Scientist: The surface this binder covers is a largely hydrophobic patch on the helices of a DUF7344 domain-containing protein from Halobacteria.

The target is: MVSVDEVLGLLNDERRRYTLYYLKEQNGAVHIDDVVEAVAEMEADTAAGTQSVDDLEDIKLTLYHQHLPKTRPLEFVHFNRDNQTIELTDDPAKFDTLLTVAKVLEQSYDL

The starting minibinder, 88 residues long, is: MSYEDLSEEEKEEYRELGVEMFRAALPSKYREQGVPEKEIEALKNEDLTQEDIDLIMNFFFKNPYLDLIERIEKFLDLLEKIIEKRRQ

Folding the sequences together gives this model.
């Protein structure tokens, strides 16, 4: 069973939130490069600047070394190293609730 | 400018966001309180009052500088108060 504090700990990073938002919208496993591109697009939408190839590599490195490891103990984010795919599945209702609330509050203009 | 100064069209846009958050959160909160799944099904279709939604949206309008985690925590607190009112 996951606690609110554990979920909020996962949500306390912008790039990790964007990763989780994208994964929640997908049906089945997705390749890490697709995740990286989706996250880059979300970061470009919230920034006034442009994205570069160096940004994509930075996103990928932080997913691989920081964000995916942070999700591992909770056992509903699954990274297959052989396929380089990520899947969000069997996620508990509390996680789904807080992720939805976070997305609405983050994407609300002037809130 | 305050939330009450917004046009009804503008308020309706914010109300749609509030409804989305409530729809996501109400079943989980009832489940935490031990409400059986059959009863949750009936309760989740209960209309939120415009007053309840406006209360929440007004809170976020008055507090634009809270970070995201603080806003989530305040939403959960407000939701709990609304549920307590309904169950009295």
């Amino acid at each position: 069973m996951v606690s609110v504090d554990e979920v909020l700990g996962l949500l306390n990073d912008e790039r990790r939130r964007y990763t989780l938002y994208y994964l929640k919208e997908q049906n089945g496993a997705v390749h890490i490069d697709d995740v990286v591109e989706a996250v880059a697009e979300m970061e470009a939408d919230t920034a006034a600047g442009t994205q570069s190839v160096d940004d994509l590599e930075d996103i990928k490195l932080t997913l691989y070394h920081q964000h995916l490891p942070k999700t591992r103990p909770l056992e509903f984010v699954h990274f297959n190293r052989d396929n380089q795919t990520i899947e969000l599945t069997d996620d508990p209702a509390k996680f789904d609730t807080l992720l939805t609330v976070a997305k609405v509050l983050e994407q609300s203009y002037d809130l | 400018m305050s939330y009450e100064d917004l046009s009804e069209e503008e308020k309706e846009e914010y109300r749609e966001l509030g409804v989305e958050m409530f729809r996501a959160a109400l079943p989980s909160k009832y489940r935490e309180q031990g409400v059986p799944e059959k009863e949750i099904e009936a309760l989740k279709n209960e209309d939120l009052t415009q007053e309840d939604i406006d209360l929440i949206m007004n809170f976020f309008f008055k507090n634009p500088y809270l970070d995201l985690i603080e806003r989530i925590e305040k939403f959960l607190d407000l939701l709990e108060k609304i549920i307590e009112k309904r169950r009295q």

Colleague: Every structure and binding effect here is computed, not measured. Each step is compared with the parent sequence, the best design up to that point.

Scientist: Binder Ile69, in helix 4, touches target Leu8, Leu11 and Asn12. What does isoleucine 69 to valine do to binding?

Colleague: Predicted binding holds steady, so the parent sequence stays. Valine keeps target Leu8 and Asn12 but loses Leu11, suggesting that contact is dispensable.

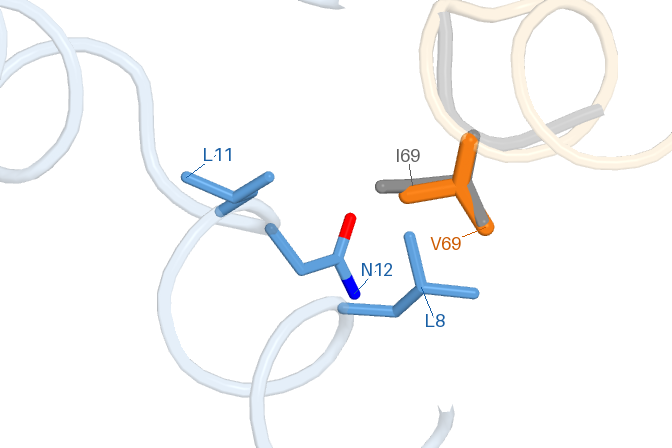
Isoleucine 69 to valine beside target Leu8, Leu11 and Asn12, with the old side chain gray, the new orange and target residues blue. Dashes in these pictures mark polar contacts in a single prediction; the text counts only contacts that most of the models share.

Scientist: Now combine that swap with glutamate 20 to phenylalanine and isoleucine 72 to lysine. Binder Glu20, in helix 1, meets target Val104; binder Ile72, in helix 4, meets target Leu8, Val101 and Ala102. Improvement or regression?

Colleague: A large predicted regression, with no reliable placement on the target. Burying lysine's charge could be responsible, but this step doesn't isolate it.

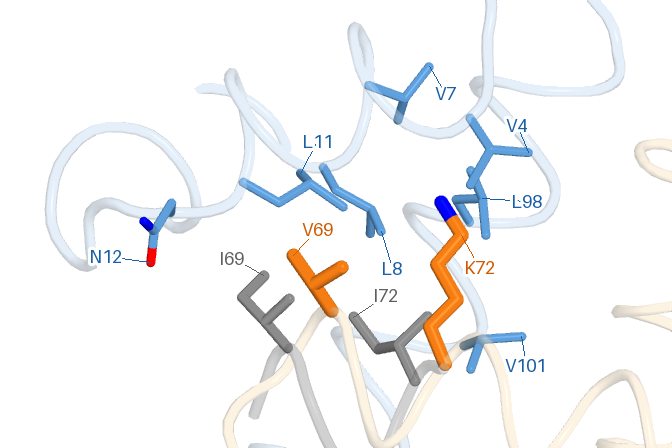
Isoleucine 72 to lysine and isoleucine 69 to valine, overlaid on the earlier pose near target Leu8 and Val101.

Scientist: Take alanine 25 to serine, isoleucine 69 to tyrosine and isoleucine 72 to methionine. Binder Ala25, in helix 1, grazes target Thr97. Is this variant worse?

Colleague: Yes, predicted to be far worse, and its position is uncertain. The reshaped helix 4 side chains may fit poorly, though no single swap can be blamed.

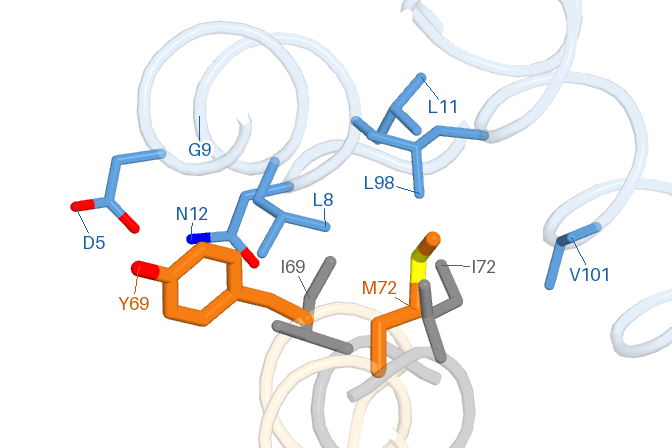
Isoleucine 72 to methionine and isoleucine 69 to tyrosine near target Leu8, Asn12 and Val101.

Scientist: Binder Leu17, in helix 1, rests against target Val104 and Ser108. Would leucine 17 to isoleucine improve our hit?

Colleague: No, a predicted setback. Isoleucine holds no stable contact, and the binder loses packing at target Thr100 and Val104 while gaining contacts at Ala93, Lys94 and Thr97. Branching near the backbone may suit this spot poorly.

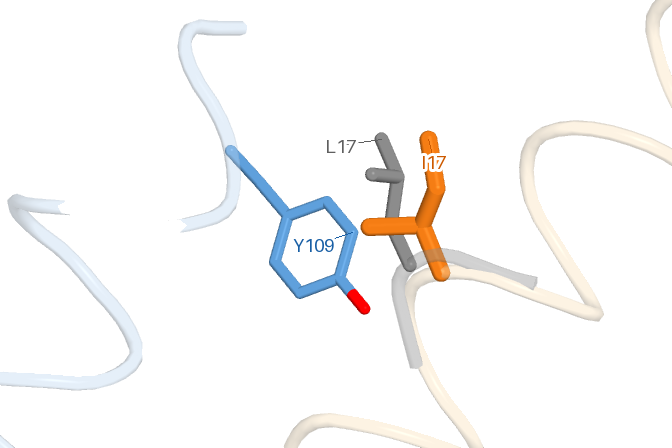
Leucine 17 to isoleucine with target Tyr109, the old binder overlaid on the new pose.

Scientist: In helix 1, binder Tyr14 touches target Leu111, and binder Ser28 touches target Thr97. Is combining tyrosine 14 to glutamine, serine 28 to methionine and isoleucine 69 to valine an upgrade?

Colleague: Yes, a predicted upgrade, and all three carry forward. Glutamine meets target Ser108 and hydrogen-bonds to Tyr109's backbone. Methionine spans target Lys94, Thr97 and Leu98, plausibly burying more nonpolar surface. Valine, neutral on its own, again loses target Leu11.

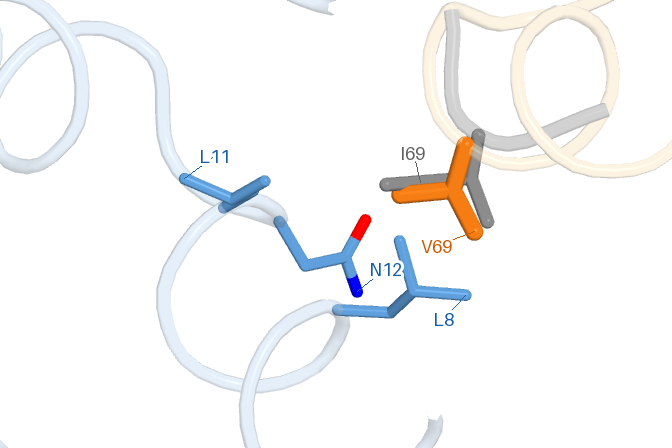
Isoleucine 69 to valine beside target Leu8, Leu11 and Asn12.

Scientist: Binder Met21, in helix 1, lies against target Val101, Val104 and Leu105. Tag methionine 21 to leucine: better, worse or tie?

Colleague: Worse, by prediction. Leucine has the same partners, so they don't explain it, although other binder residues lose contact with target Ser108. Methionine's flexibility may allow a closer fit.

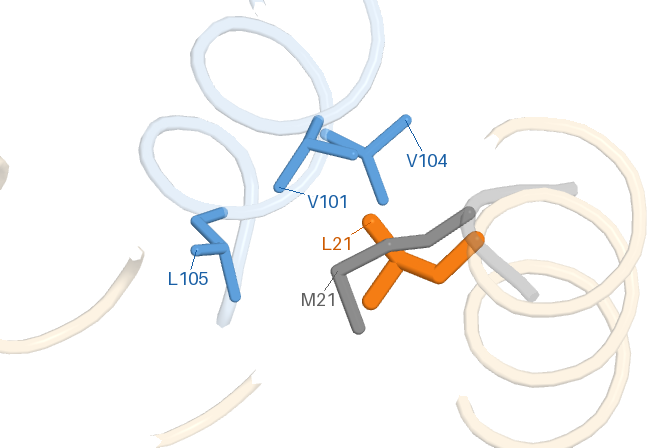
Methionine 21 to leucine against target Val101, Val104 and Leu105.

Scientist: Binder Glu73, in helix 4, touches target Leu8 and sits near the similarly charged Asp5. What does glutamate 73 to arginine do?

Colleague: Nothing notable to predicted binding, so glutamate stays. Arginine keeps target Leu8 and forms a salt bridge with Asp5, which may be worth little if exposed to water.

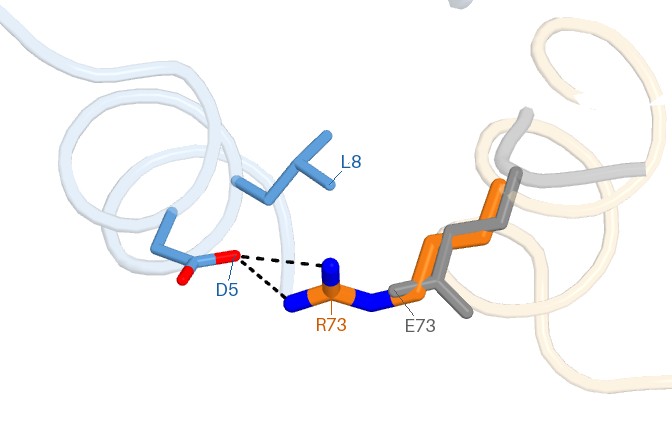
Glutamate 73 to arginine beside target Asp5 and Leu8.

Scientist: Binder Leu17 now touches target Gln107. Is leucine 17 to tyrosine an improvement or a regression?

Colleague: Neither; it is predicted to perform on par and isn't kept. Tyrosine touches target Val104 instead, apparently an even trade.

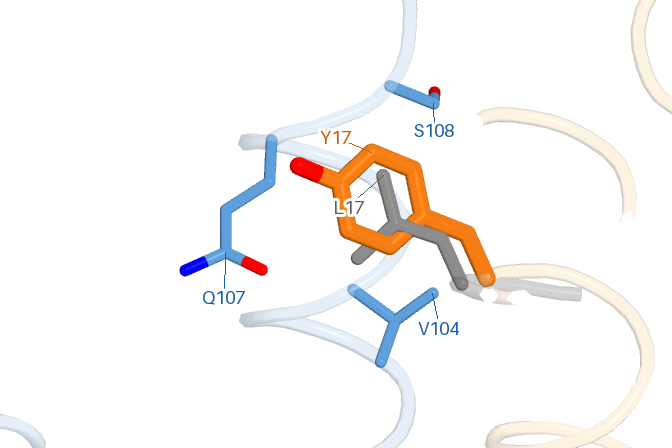
Leucine 17 to tyrosine near target Val104, Gln107 and Ser108.

Scientist: Binder Met28 covers target Lys94, Thr97 and Leu98. Is methionine 28 to serine worse than the parent sequence?

Colleague: Yes, far worse in the predictions. Serine reaches only target Thr97, and a new salt bridge from binder Glu32 to target Lys94 doesn't compensate. This isolated reversal suggests methionine's packing matters greatly.

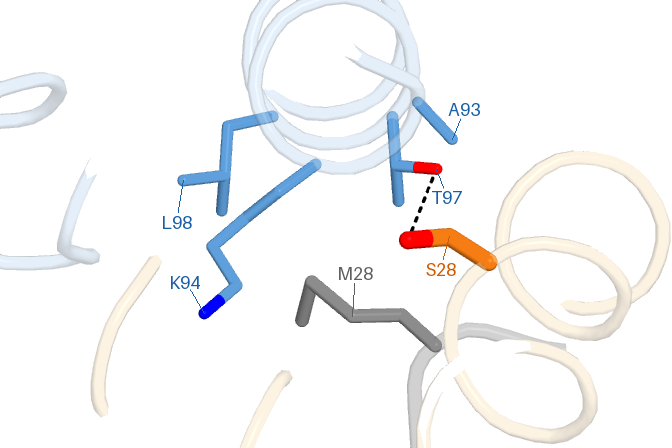
Methionine 28 to serine beside target Lys94, Thr97 and Leu98.

Scientist: Binder Pro64, in a loop, has no stable partner. In helix 4, binder Arg71 hydrogen-bonds to target Ser108 and Leu105's backbone, and binder Leu76 touches target Leu98. Would proline 64 to isoleucine, arginine 71 to threonine and leucine 76 to tryptophan together improve our hit?

Colleague: No, a large predicted setback, without a trustworthy bound structure. Lost hydrogen bonds, a looser loop or tryptophan's bulk could each contribute.

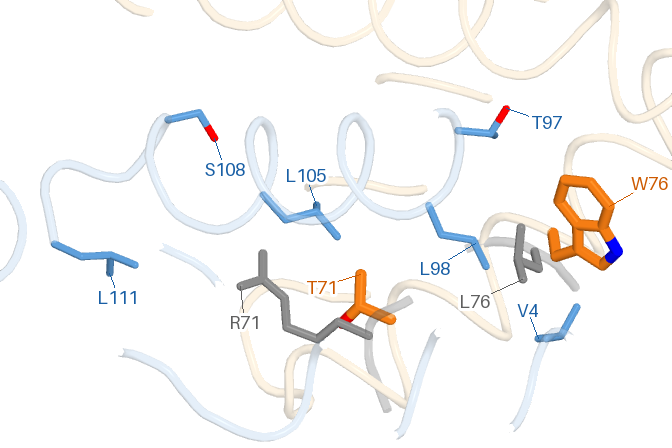
Arginine 71 to threonine and leucine 76 to tryptophan near target Leu98, Leu105 and Ser108.

Scientist: Is leucine 76 to histidine alone, opposite target Leu98, an upgrade?

Colleague: No, a steep predicted downgrade, with the binder's placement unresolved. A polar ring probably suits this hydrophobic spot badly.

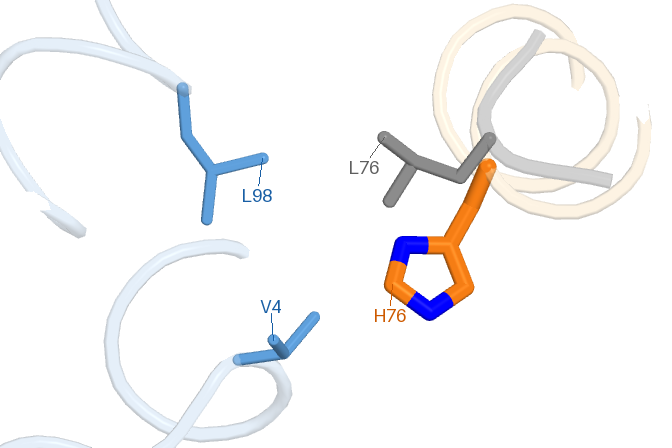
Leucine 76 to histidine near target Val4 and Leu98.

Scientist: Back to binder Met21, against target Val101, Val104 and Leu105. Is methionine 21 to tyrosine better, worse or a tie?

Colleague: Much worse, as computed, and no dependable complex emerges. Since leucine also falls short, the site seems to prefer a slender, unbranched chain.

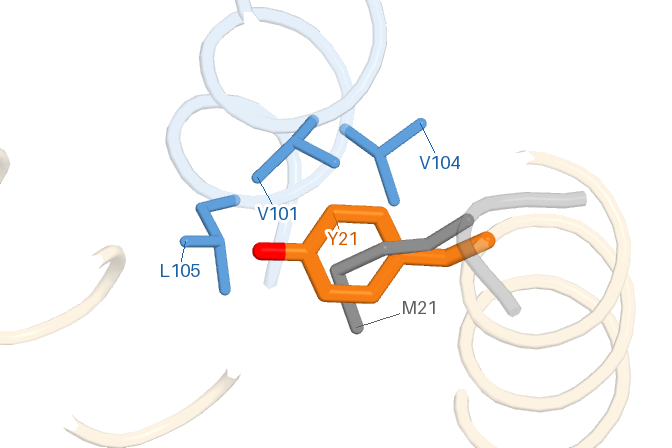
Methionine 21 to tyrosine beside target Val101, Val104 and Leu105.

Scientist: What does methionine 28 to phenylalanine do, where the binder covers target Lys94, Thr97 and Leu98?

Colleague: It weakens predicted binding. The ring keeps target Lys94 and Thr97 but misses Leu98, as serine does, so reaching that leucine may be what counts.

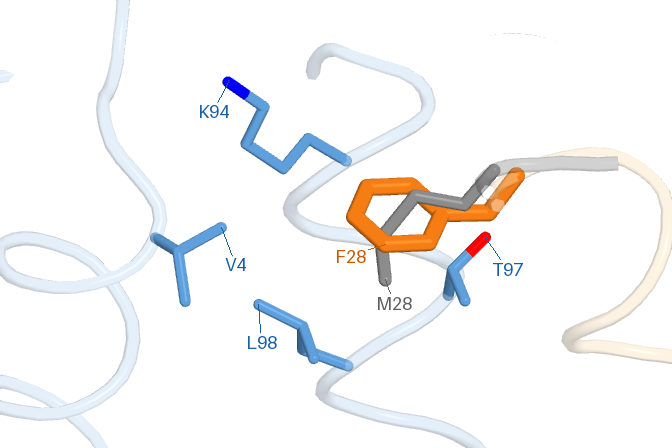
Methionine 28 to phenylalanine near target Lys94, Thr97 and Leu98.

Scientist: Binder Ala25 skims target Thr97 and Val101, while binder Phe75 and Leu76, in helix 4, meet target Val101 and Leu98 respectively. Are alanine 25 to isoleucine, phenylalanine 75 to isoleucine and leucine 76 to phenylalanine jointly an improvement or a regression?

Colleague: A large predicted regression, leaving the binding arrangement unclear. All three remain hydrophobic, which points to shape without singling out a swap.

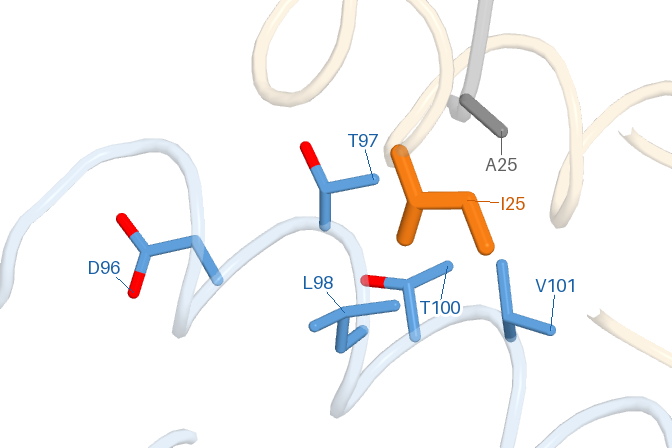
Alanine 25 to isoleucine, overlaid on the earlier pose near target Thr97 and Val101.

Scientist: Binder Leu6, in a loop, touches target Tyr109. Is leucine 6 to tyrosine worse?

Colleague: No, predicted binding is comparable, and leucine stays. Tyrosine meets target Leu111 instead; the target's tail may accommodate either.

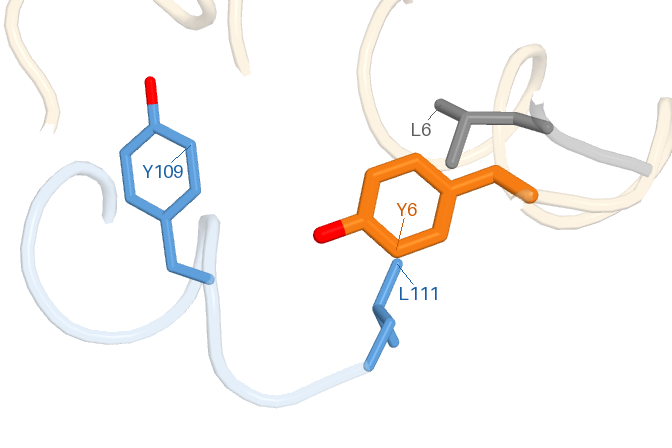
Leucine 6 to tyrosine near target Tyr109 and Leu111.

Scientist: Binder Phe61, in helix 3, also touches target Tyr109. Would phenylalanine 61 to lysine improve our hit?

Colleague: Yes, a predicted improvement, and it joins the parent sequence. Lysine only brushes target Leu111, but binder Tyr3 and Leu6 now meet that residue, and binder Glu10 meets target Tyr109. The benefit may be indirect, through repacking of the tail.

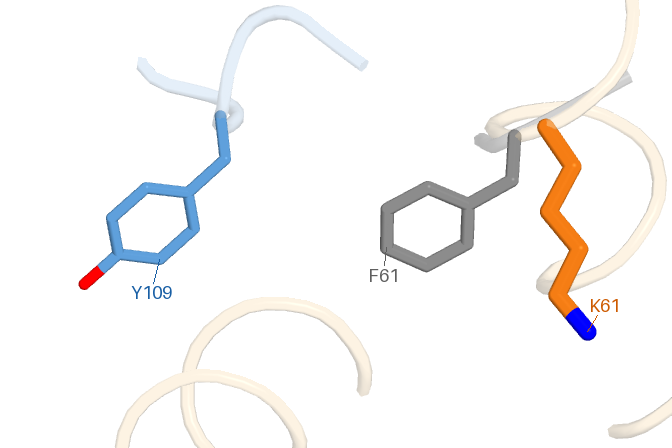
Phenylalanine 61 to lysine with target Tyr109.

Scientist: In this parent sequence, binder Leu17 touches target Val104, Gln107 and Ser108. Is leucine 17 to tyrosine an upgrade here?

Colleague: Yes, a predicted upgrade, and it is kept. Tyrosine has the same partners, so they alone don't explain it. Elsewhere contacts shift, with binder Met1 gaining target Leu111 and binder Glu13 gaining target Tyr109. Given the earlier tie, the benefit seems to depend on binder Lys61.

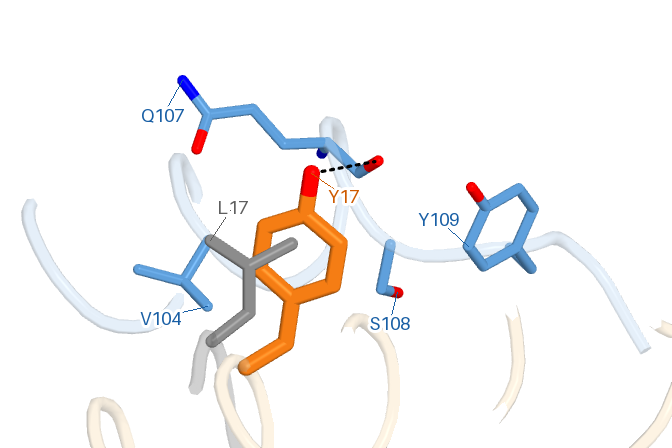
Leucine 17 to tyrosine near target Val104, Gln107, Ser108 and Tyr109.

Scientist: Which design comes out best overall?

Colleague: The binder carrying Gln14, Tyr17, Met28, Lys61 and Val69, predicted to bind far better than the start, with a confidently modelled interface.

Its sequence is: MSYEDLSEEEKEEQREYGVEMFRAALPMKYREQGVPEKEIEALKNEDLTQEDIDLIMNFFKKNPYLDLVERIEKFLDLLEKIIEKRRQ

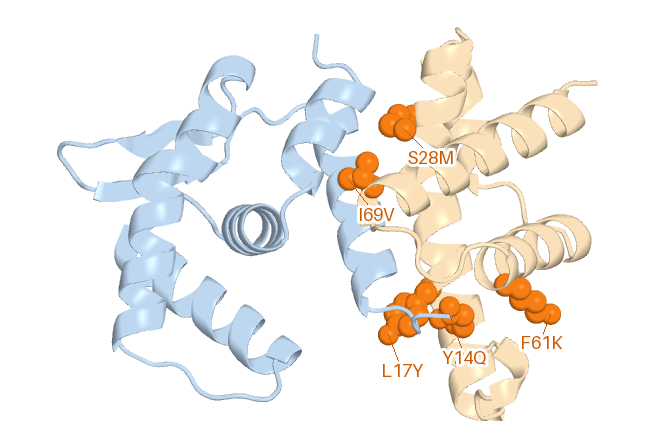
The whole final complex, target pale blue and binder pale orange, with side chains that differ from the start as orange spheres.

Scientist: So what does this target want from a binder?

Colleague: The predictions favor closely fitted hydrophobic side chains at the center. Flexible methionines suit binder position 21, against target Val101, Val104 and Leu105, and position 28, reaching target Leu98. Binder Leu68, Ile72 and Leu76 complete that core, although 68 is never varied and 72 changes only alongside other swaps. Position 69 accepts isoleucine or valine.

Toward the target's tail, they favor lysine over phenylalanine at binder position 61 and, with it, tyrosine at 17. Binder Gln14 offers a hydrogen bond to target Tyr109's backbone, though its own contribution is untested.

They argue against isoleucine at binder position 17, leucine or tyrosine at 21, serine or phenylalanine at 28, and histidine at 76. Pairing a charge with target Asp5 brings no clear predicted gain; fitting the hydrophobic patch appears to matter more.